Interviewer: How does an antibody grip a site where acidic side chains crowd around hydrophobic patches and exposed strand backbone? That is the problem posed by this DUF2283 domain-containing protein from the Bacteroidota/Chlorobiota group.

Target: MKFNYDKETDALYINFIDEPGVDSFEMAPDYIVDVDATGRVLGLEVLNVKKKFNFDSIIFNSLPVKDVQFVGQPI

Starting antibody Fv: VH: EVQLVESGGGLVQPGGSLRLSCAASGFTFSDHEMHWVRQAPGKGLEWVAYINVGSGSTYYADSVKGRFTISADTSKNTAYLQMNSLRAEDTAVYYCARFAPPYLKFIRAALYWGQGTLVTVSS VL: DIQMTQSPSSLSASVGDRVTITCRASQSVGYVLAWYQQKPGKAPKLLIYSASTLHSGVPSRFSGSRSGTDFTLTISSLQPEDFATYYCQQGNSNPITFGQGTKVEIK

Structure prediction before any mutation:
Amino acid sequence: MKFNYDKETDALYINFIDEPGVDSFEMAPDYIVDVDATGRVLGLEVLNVKKKFNFDSIIFNSLPVKDVQFVGQPI
Amino acid sequence: EVQLVESGGGLVQPGGSLRLSCAASGFTFSDHEMHWVRQAPGKGLEWVAYINVGSGSTYYADSVKGRFTISADTSKNTAYLQMNSLRAEDTAVYYCARFAPPYLKFIRAALYWGQGTLVTVSS
Amino acid sequence: DIQMTQSPSSLSASVGDRVTITCRASQSVGYVLAWYQQKPGKAPKLLIYSASTLHSGVPSRFSGSRSGTDFTLTISSLQPEDFATYYCQQGNSNPITFGQGTKVEIK
Repeated sequence: MKFNYDKETDALYINFIDEPGVDSFEMAPDYIVDVDATGRVLGLEVLNVKKKFNFDSIIFNSLPVKDVQFVGQPI
Repeated sequence: EVQLVESGGGLVQPGGSLRLSCAASGFTFSDHEMHWVRQAPGKGLEWVAYINVGSGSTYYADSVKGRFTISADTSKNTAYLQMNSLRAEDTAVYYCARFAPPYLKFIRAALYWGQGTLVTVSS
Repeated sequence: DIQMTQSPSSLSASVGDRVTITCRASQSVGYVLAWYQQKPGKAPKLLIYSASTLHSGVPSRFSGSRSGTDFTLTISSLQPEDFATYYCQQGNSNPITFGQGTKVEIK
């Protein structure tokens, strides 16, 4: 699972599955779901992120991850 | 600040070759797609090719496939368009454009454009 | 390839008019749709991405919307600096394709 943020557009893409998408739909204003041909959700894109979230910290409760990597410069 | 500067345009005879350059600065070059878009005199925009600078993945419009090659040199922060077997219909202003990072799925659009370089293919 | 069909190809309008330009995709492009403004002798300038999101620095009189494969660029009150040619562009599928353009002229 990858969290990708771009400060130029203030957009966040959360990648669940690394597969090509074929369509998308807006589940709410500024929340766009990426789907494949079978309707499987591949990811979620959030626009205007700074108006919506405070990312001072991220808390993982019982998440079964083996590794956490930070790539690139934090904001 | 982000800057894109095209060079290498000029007059060339049909069947000739040119190499266009797009010198990039002000951003992490390997995070982006670099595109070439052309505009014939008095006509609309026509997409030509892109390169995903990080992965090296490329794609070409059918009108140029087999004749044009896009490449990138990360040590020079420069994208190139090698144009071979040029035809009169390739006459256009050629823009380089930097797209949003490819990990953004719905923003695949040109945030920055160069000023363009004119290619004229004529006898 | 996905064809992008703009209408009208040109229009004449006065300052203060509401202007609407449409773009139809030949098949679904989802929300991967951008609008550009281009003035003579200049490179295009991004106005809107993701069908409806204004690029930084773009005046709020510009707006975009999606209905299925139909996309709309609206200028709520046309200003003198808005006389230009406008292009839509899909990025959902390779090859990337542009509409043929809509020229907005002074009446």

Designer: All structures and outcomes here are computed predictions, unconfirmed by experiment. Numbering is sequential along each chain. Binder residues are marked VH or VL, and the rest are the target's.

Interviewer: VH F106, in CDR-H3, lies against S24, I32, D34 and E45. What does VH F106Y do?

Designer: It scores below the starting design, with no reliable placement. The added hydroxyl may be hard to bury beside those carboxylates.

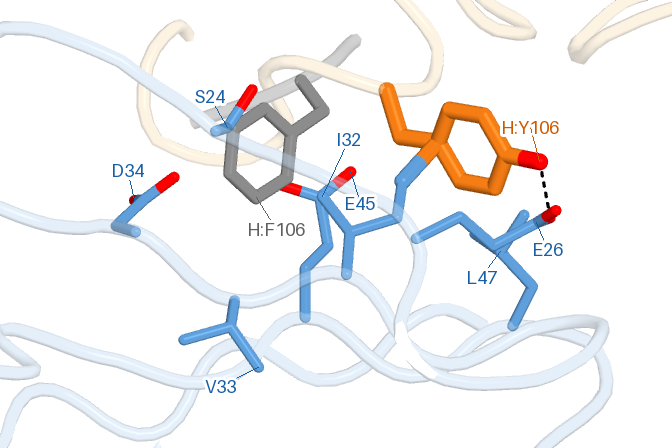
VH F106Y near S24, I32, D34 and E45, with the old side chain gray, the new one orange and target residues blue. Each close-up shows one of several predicted models, with close polar atoms joined by dashes; the text goes by what most predictions agree on, which may be fewer bonds.

Interviewer: VH I107 touches T9 and L47. How about VH I107H?

Designer: That ranks worse, and its pose is uncertain. A polar ring probably suits this patch less than a branched hydrocarbon does.

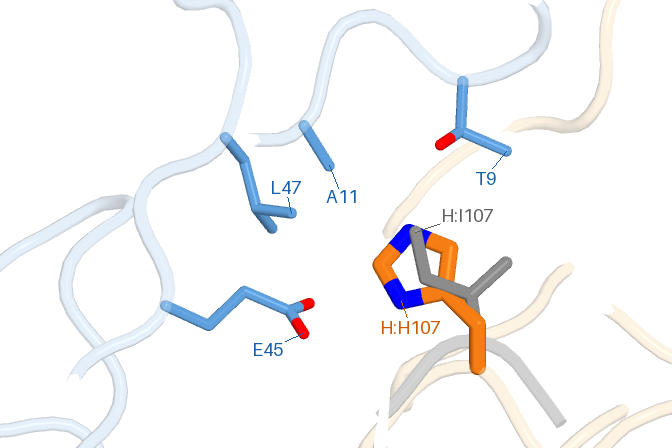
VH I107H near T9, A11 and L47.

Interviewer: And VH L104N, where leucine rests on D6 and A11?

Designer: It is predicted to improve binding and becomes the baseline. Asparagine hydrogen-bonds to E45 and the backbone of N4 and A11. An amide can both donate and accept, which likely suits exposed backbone and outweighs hydrogen bonds lost elsewhere to Y5, D23 and S24.

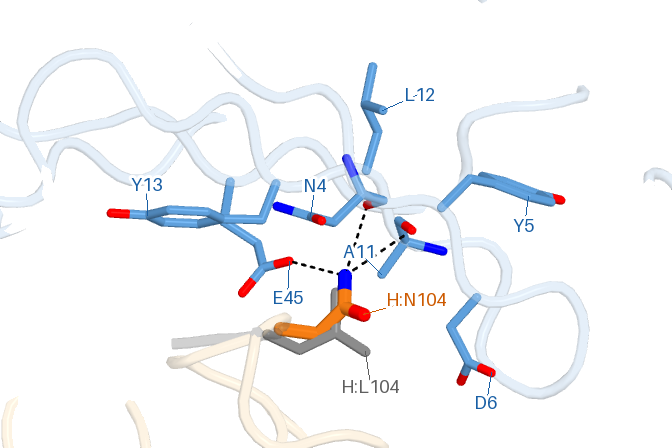
VH L104N near N4, A11 and E45.

Interviewer: VH L111 now contacts E8 and T9, VL G30 grazes S24, and VL Y49 touches T9 and bonds to its backbone. What of VH L111T, VL G30Q and VL Y49F together?

Designer: The variant scores above the baseline, so all three carry forward. VL Q30 lies against D23 and hydrogen-bonds to S24, backbone included, while VL Y31 gains a bond to the E26 backbone. VL F49 keeps only the packing, and VH T111 just brushes T9. Glutamine's reach may explain the gain, but no change is isolated.

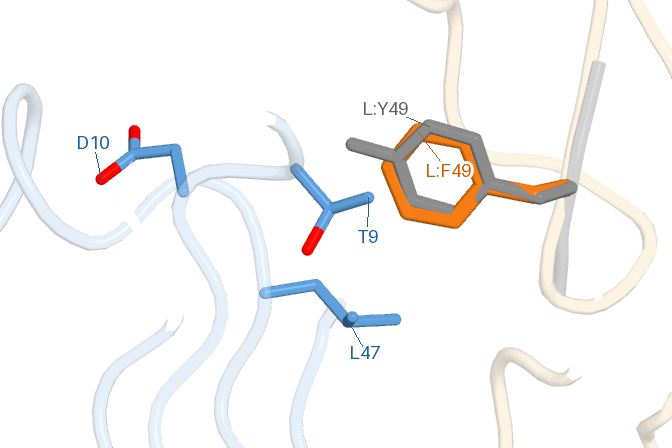
VL Y49F near T9, D10 and L47.

Interviewer: Suppose VH N104R, VH F106L and VL Y31V replace that amide, the ring on I32, and a tyrosine covering F25, E26 and I32?

Designer: They rank far worse, without a dependable pose. Disturbing several close fits at once may be too much, though the blame can't be divided.

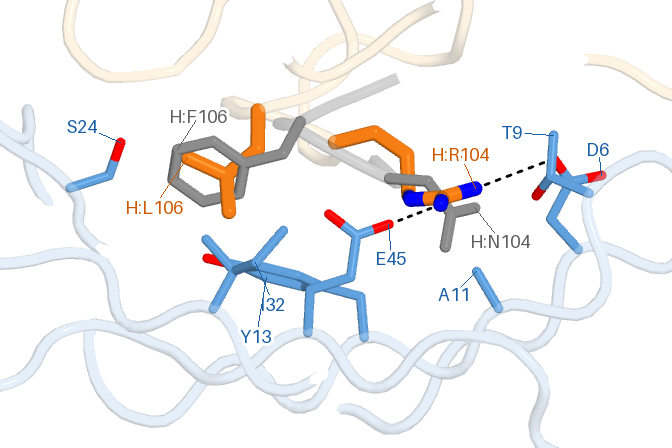
VH N104R and VH F106L near A11, I32 and E45.

Interviewer: VH P101 sits on D6. What happens with VH P101D?

Designer: It is predicted to impair binding severely. No trustworthy arrangement emerges, but aspartate plausibly repels D6, and the loop may miss proline's rigidity.

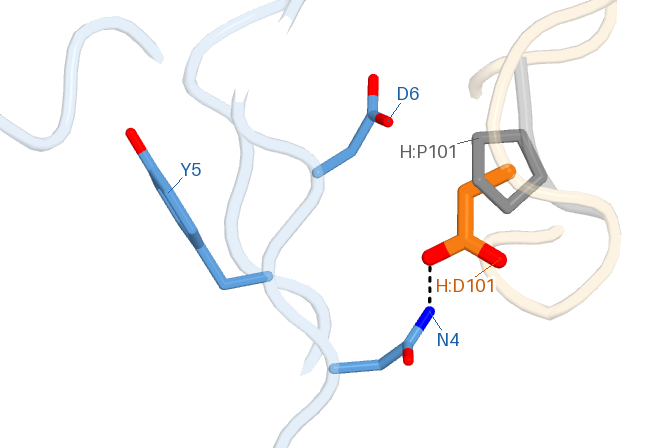
VH P101D near N4, Y5 and D6.

Interviewer: VH K105 forms a salt bridge with D34 and both touches and hydrogen-bonds to Y13. And VH K105V?

Designer: It ranks about level, so lysine stays. Valine keeps the Y13 packing and the bond from its own backbone to E45, suggesting that the charge adds little here.

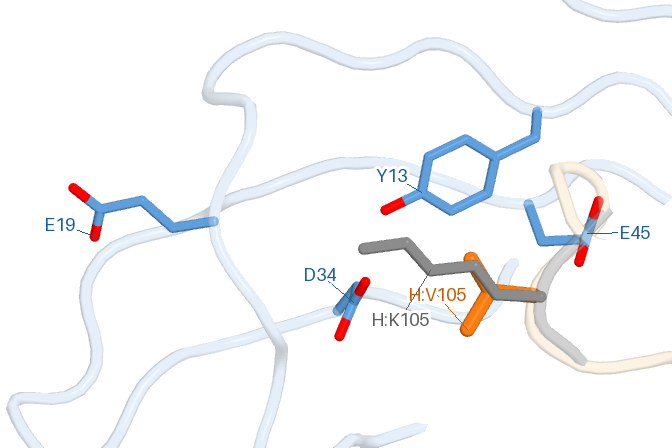
VH K105V near Y13, D34 and E45.

Interviewer: What about VH F106A, at the ring between S24, I32, D34 and E45?

Designer: That scores far below the baseline and cannot be placed reliably. A methyl group presumably leaves the ring's space unfilled.

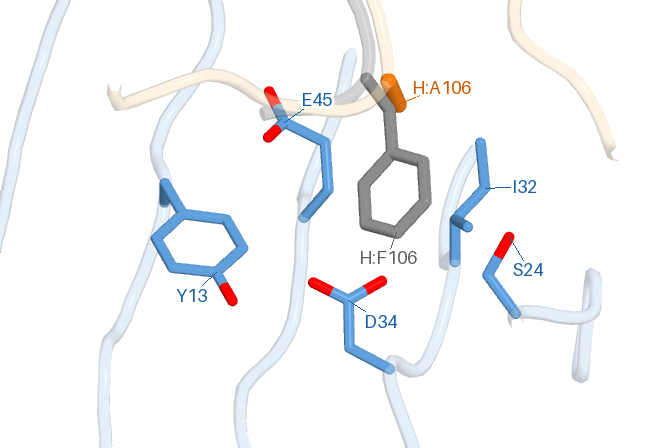
VH F106A near S24, I32, D34 and E45.

Interviewer: VH Y103 touches N4, and VH Y112 hydrogen-bonds to E8. How do VH Y103G and VH Y112W fare alongside VH F106L?

Designer: Much worse in rank. Glycine hardly reaches the target, and tryptophan makes no lasting contact. Leucine still packs around I32, but hydrogen bonds from VH N104, VH K105 and VH position 106 to E45 disappear. Together the changes seem to loosen the loop.

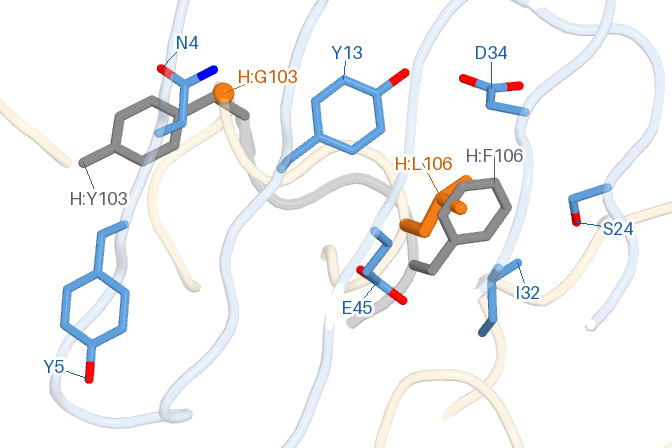
VH F106L and VH Y103G near N4, Y13, I32 and E45.

Interviewer: Consider VH Y103F, VH N104L and VL F49Y, altering the N4 contact, the amide's bonds and the T9 contact.

Designer: This variant scores far below the baseline. Phenylalanine spreads over N4, Y5 and D6, and tyrosine regains the T9 backbone bond, but leucine offers only packing and VH K105 loses its salt bridge. Losing the amide is a plausible cost, given its earlier benefit alone.

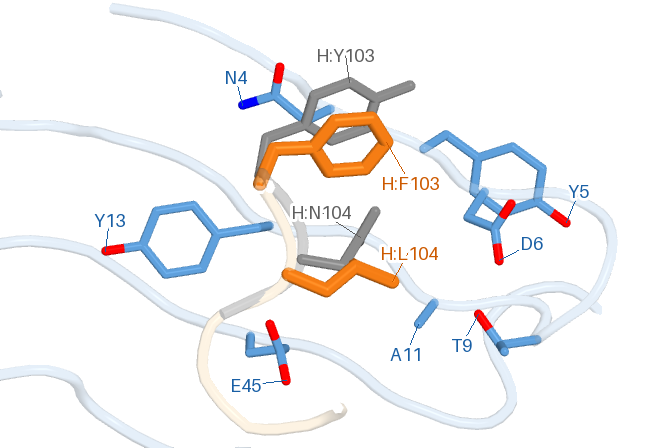
VH N104L and VH Y103F near N4, D6, A11 and E45.

Interviewer: VL Y31 covers F25, E26 and I32. What does VL Y31S do?

Designer: It is predicted to impair binding. Serine merely skims I32, apparently too short to replace the ring's packing or its bond to the E26 backbone.

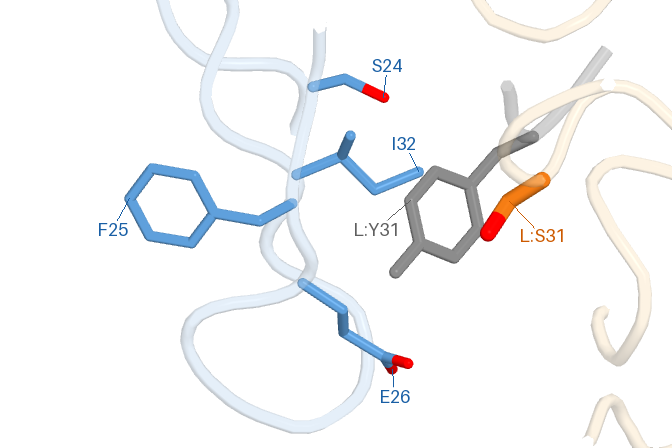
VL Y31S near F25, E26 and I32.

Interviewer: And VH Y112W, VL Q30R and VL F49D, whose current residues meet E8, the D23–S24 stretch and T9, respectively?

Designer: They rank far worse, leaving the pose unresolved. Lost hydrogen bonds or another acid near this acidic surface could contribute.

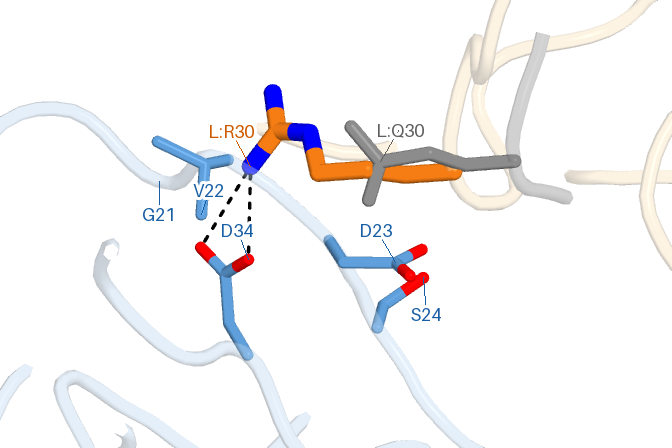
VL Q30R near V22, D23 and S24.

Interviewer: VH Y112 hydrogen-bonds to E8. What about VH Y112R?

Designer: It scores above the baseline and replaces it. Arginine forms a salt bridge with E8, which also gains packing from VH T111 and a hydrogen bond from VL H55. Complementary charge is the likely reason.

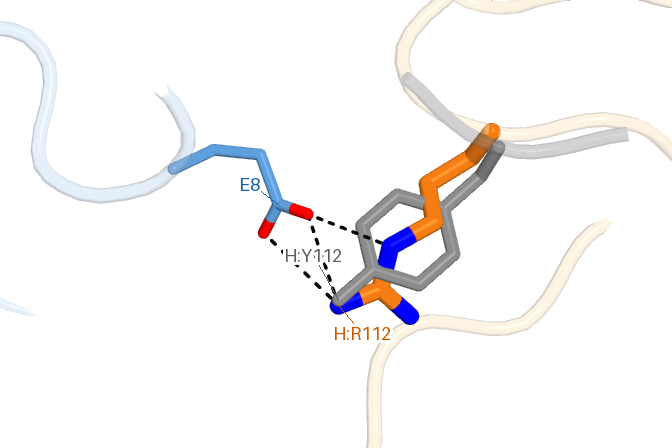
VH Y112R beside E8.

Interviewer: VH A100 grazes D6 and T9, VH T111 touches E8, and VL T53 touches L47. How do VH A100T, VH T111R and VL T53V fare?

Designer: They are predicted to impair binding greatly, with no credible pose to explain why. Crowding near E8 and T9 is one possibility.

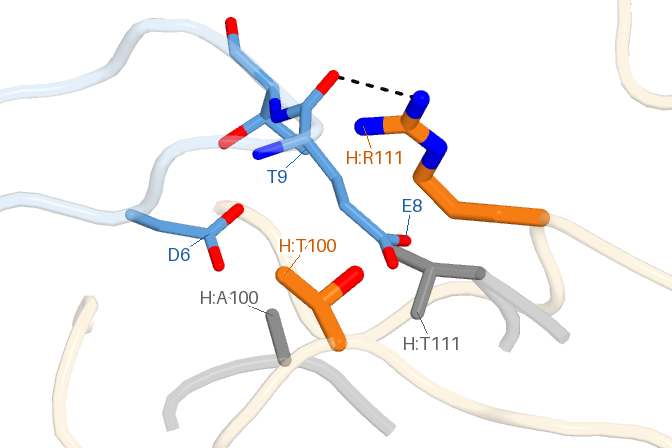
VH T111R and VH A100T near D6, E8 and T9.

Interviewer: What if VH T111L, VL Q30G and VL F49Y restore the original residues facing E8, S24 and T9?

Designer: That ranks far worse. Leucine and tyrosine recover contacts with T9, but the glutamine's bonds to S24 vanish, as do VL Y31's bond to E26 and packing on A11 and L47. This supports the earlier trio as a group.

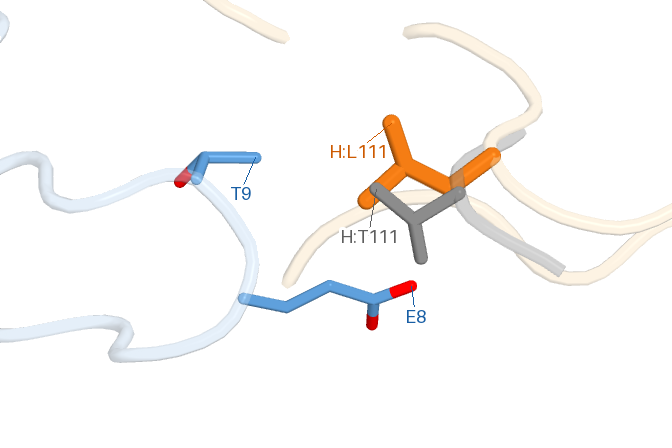
VH T111L near E8 and T9.

Interviewer: VL T53 rests against L47. And VL T53H?

Designer: It scores far below the baseline. Histidine touches both L47 and N48, while VH I107 loses contact with A11. The larger ring may shift the fit, but the contacts hardly explain so large a drop.

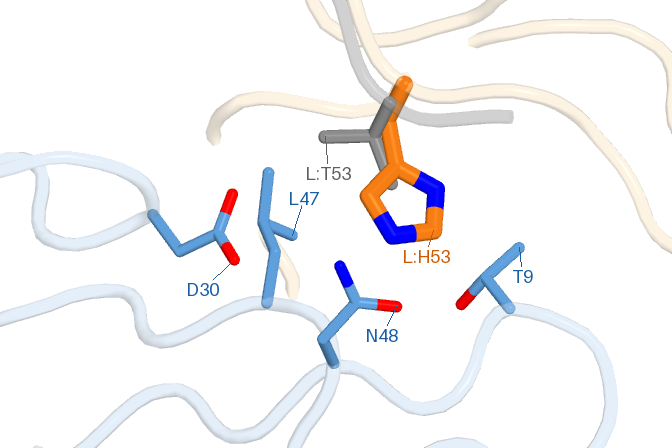
VL T53H near L47 and N48.

Interviewer: Which design comes out best overall?

Designer: The one carrying VH L104N, VH L111T, VH Y112R, VL G30Q and VL Y49F. It ranks far better than the start, with a confidently predicted interface.

Its sequence: VH: EVQLVESGGGLVQPGGSLRLSCAASGFTFSDHEMHWVRQAPGKGLEWVAYINVGSGSTYYADSVKGRFTISADTSKNTAYLQMNSLRAEDTAVYYCARFAPPYNKFIRAATRWGQGTLVTVSS VL: DIQMTQSPSSLSASVGDRVTITCRASQSVQYVLAWYQQKPGKAPKLLIFSASTLHSGVPSRFSGSRSGTDFTLTISSLQPEDFATYYCQQGNSNPITFGQGTKVEIK

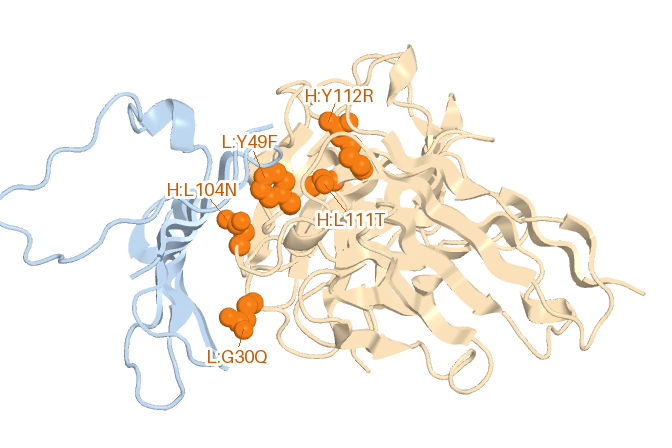
The whole final complex, with the target pale blue, the binder pale orange and side chains that differ from the start as orange spheres.

Interviewer: So what does this target want from a binder?

Designer: The predictions favor aromatic rings around I32, from VH F106 and VL Y31, and amides that bond to exposed backbone, from VH N104 and probably VL Q30. That glutamine is supported only together with VH T111 and VL F49. They also favor arginine at VH 112, joining VH R98 at E8, and compact packing from VH P101, VH I107 and VL T53. Positive charge seems useful only in particular places, since VH 105 does about as well with valine.

They argue against shrinking either ring, adding a hydroxyl to VH F106, placing an acid opposite D6, or putting histidine at VH 107 or VL 53.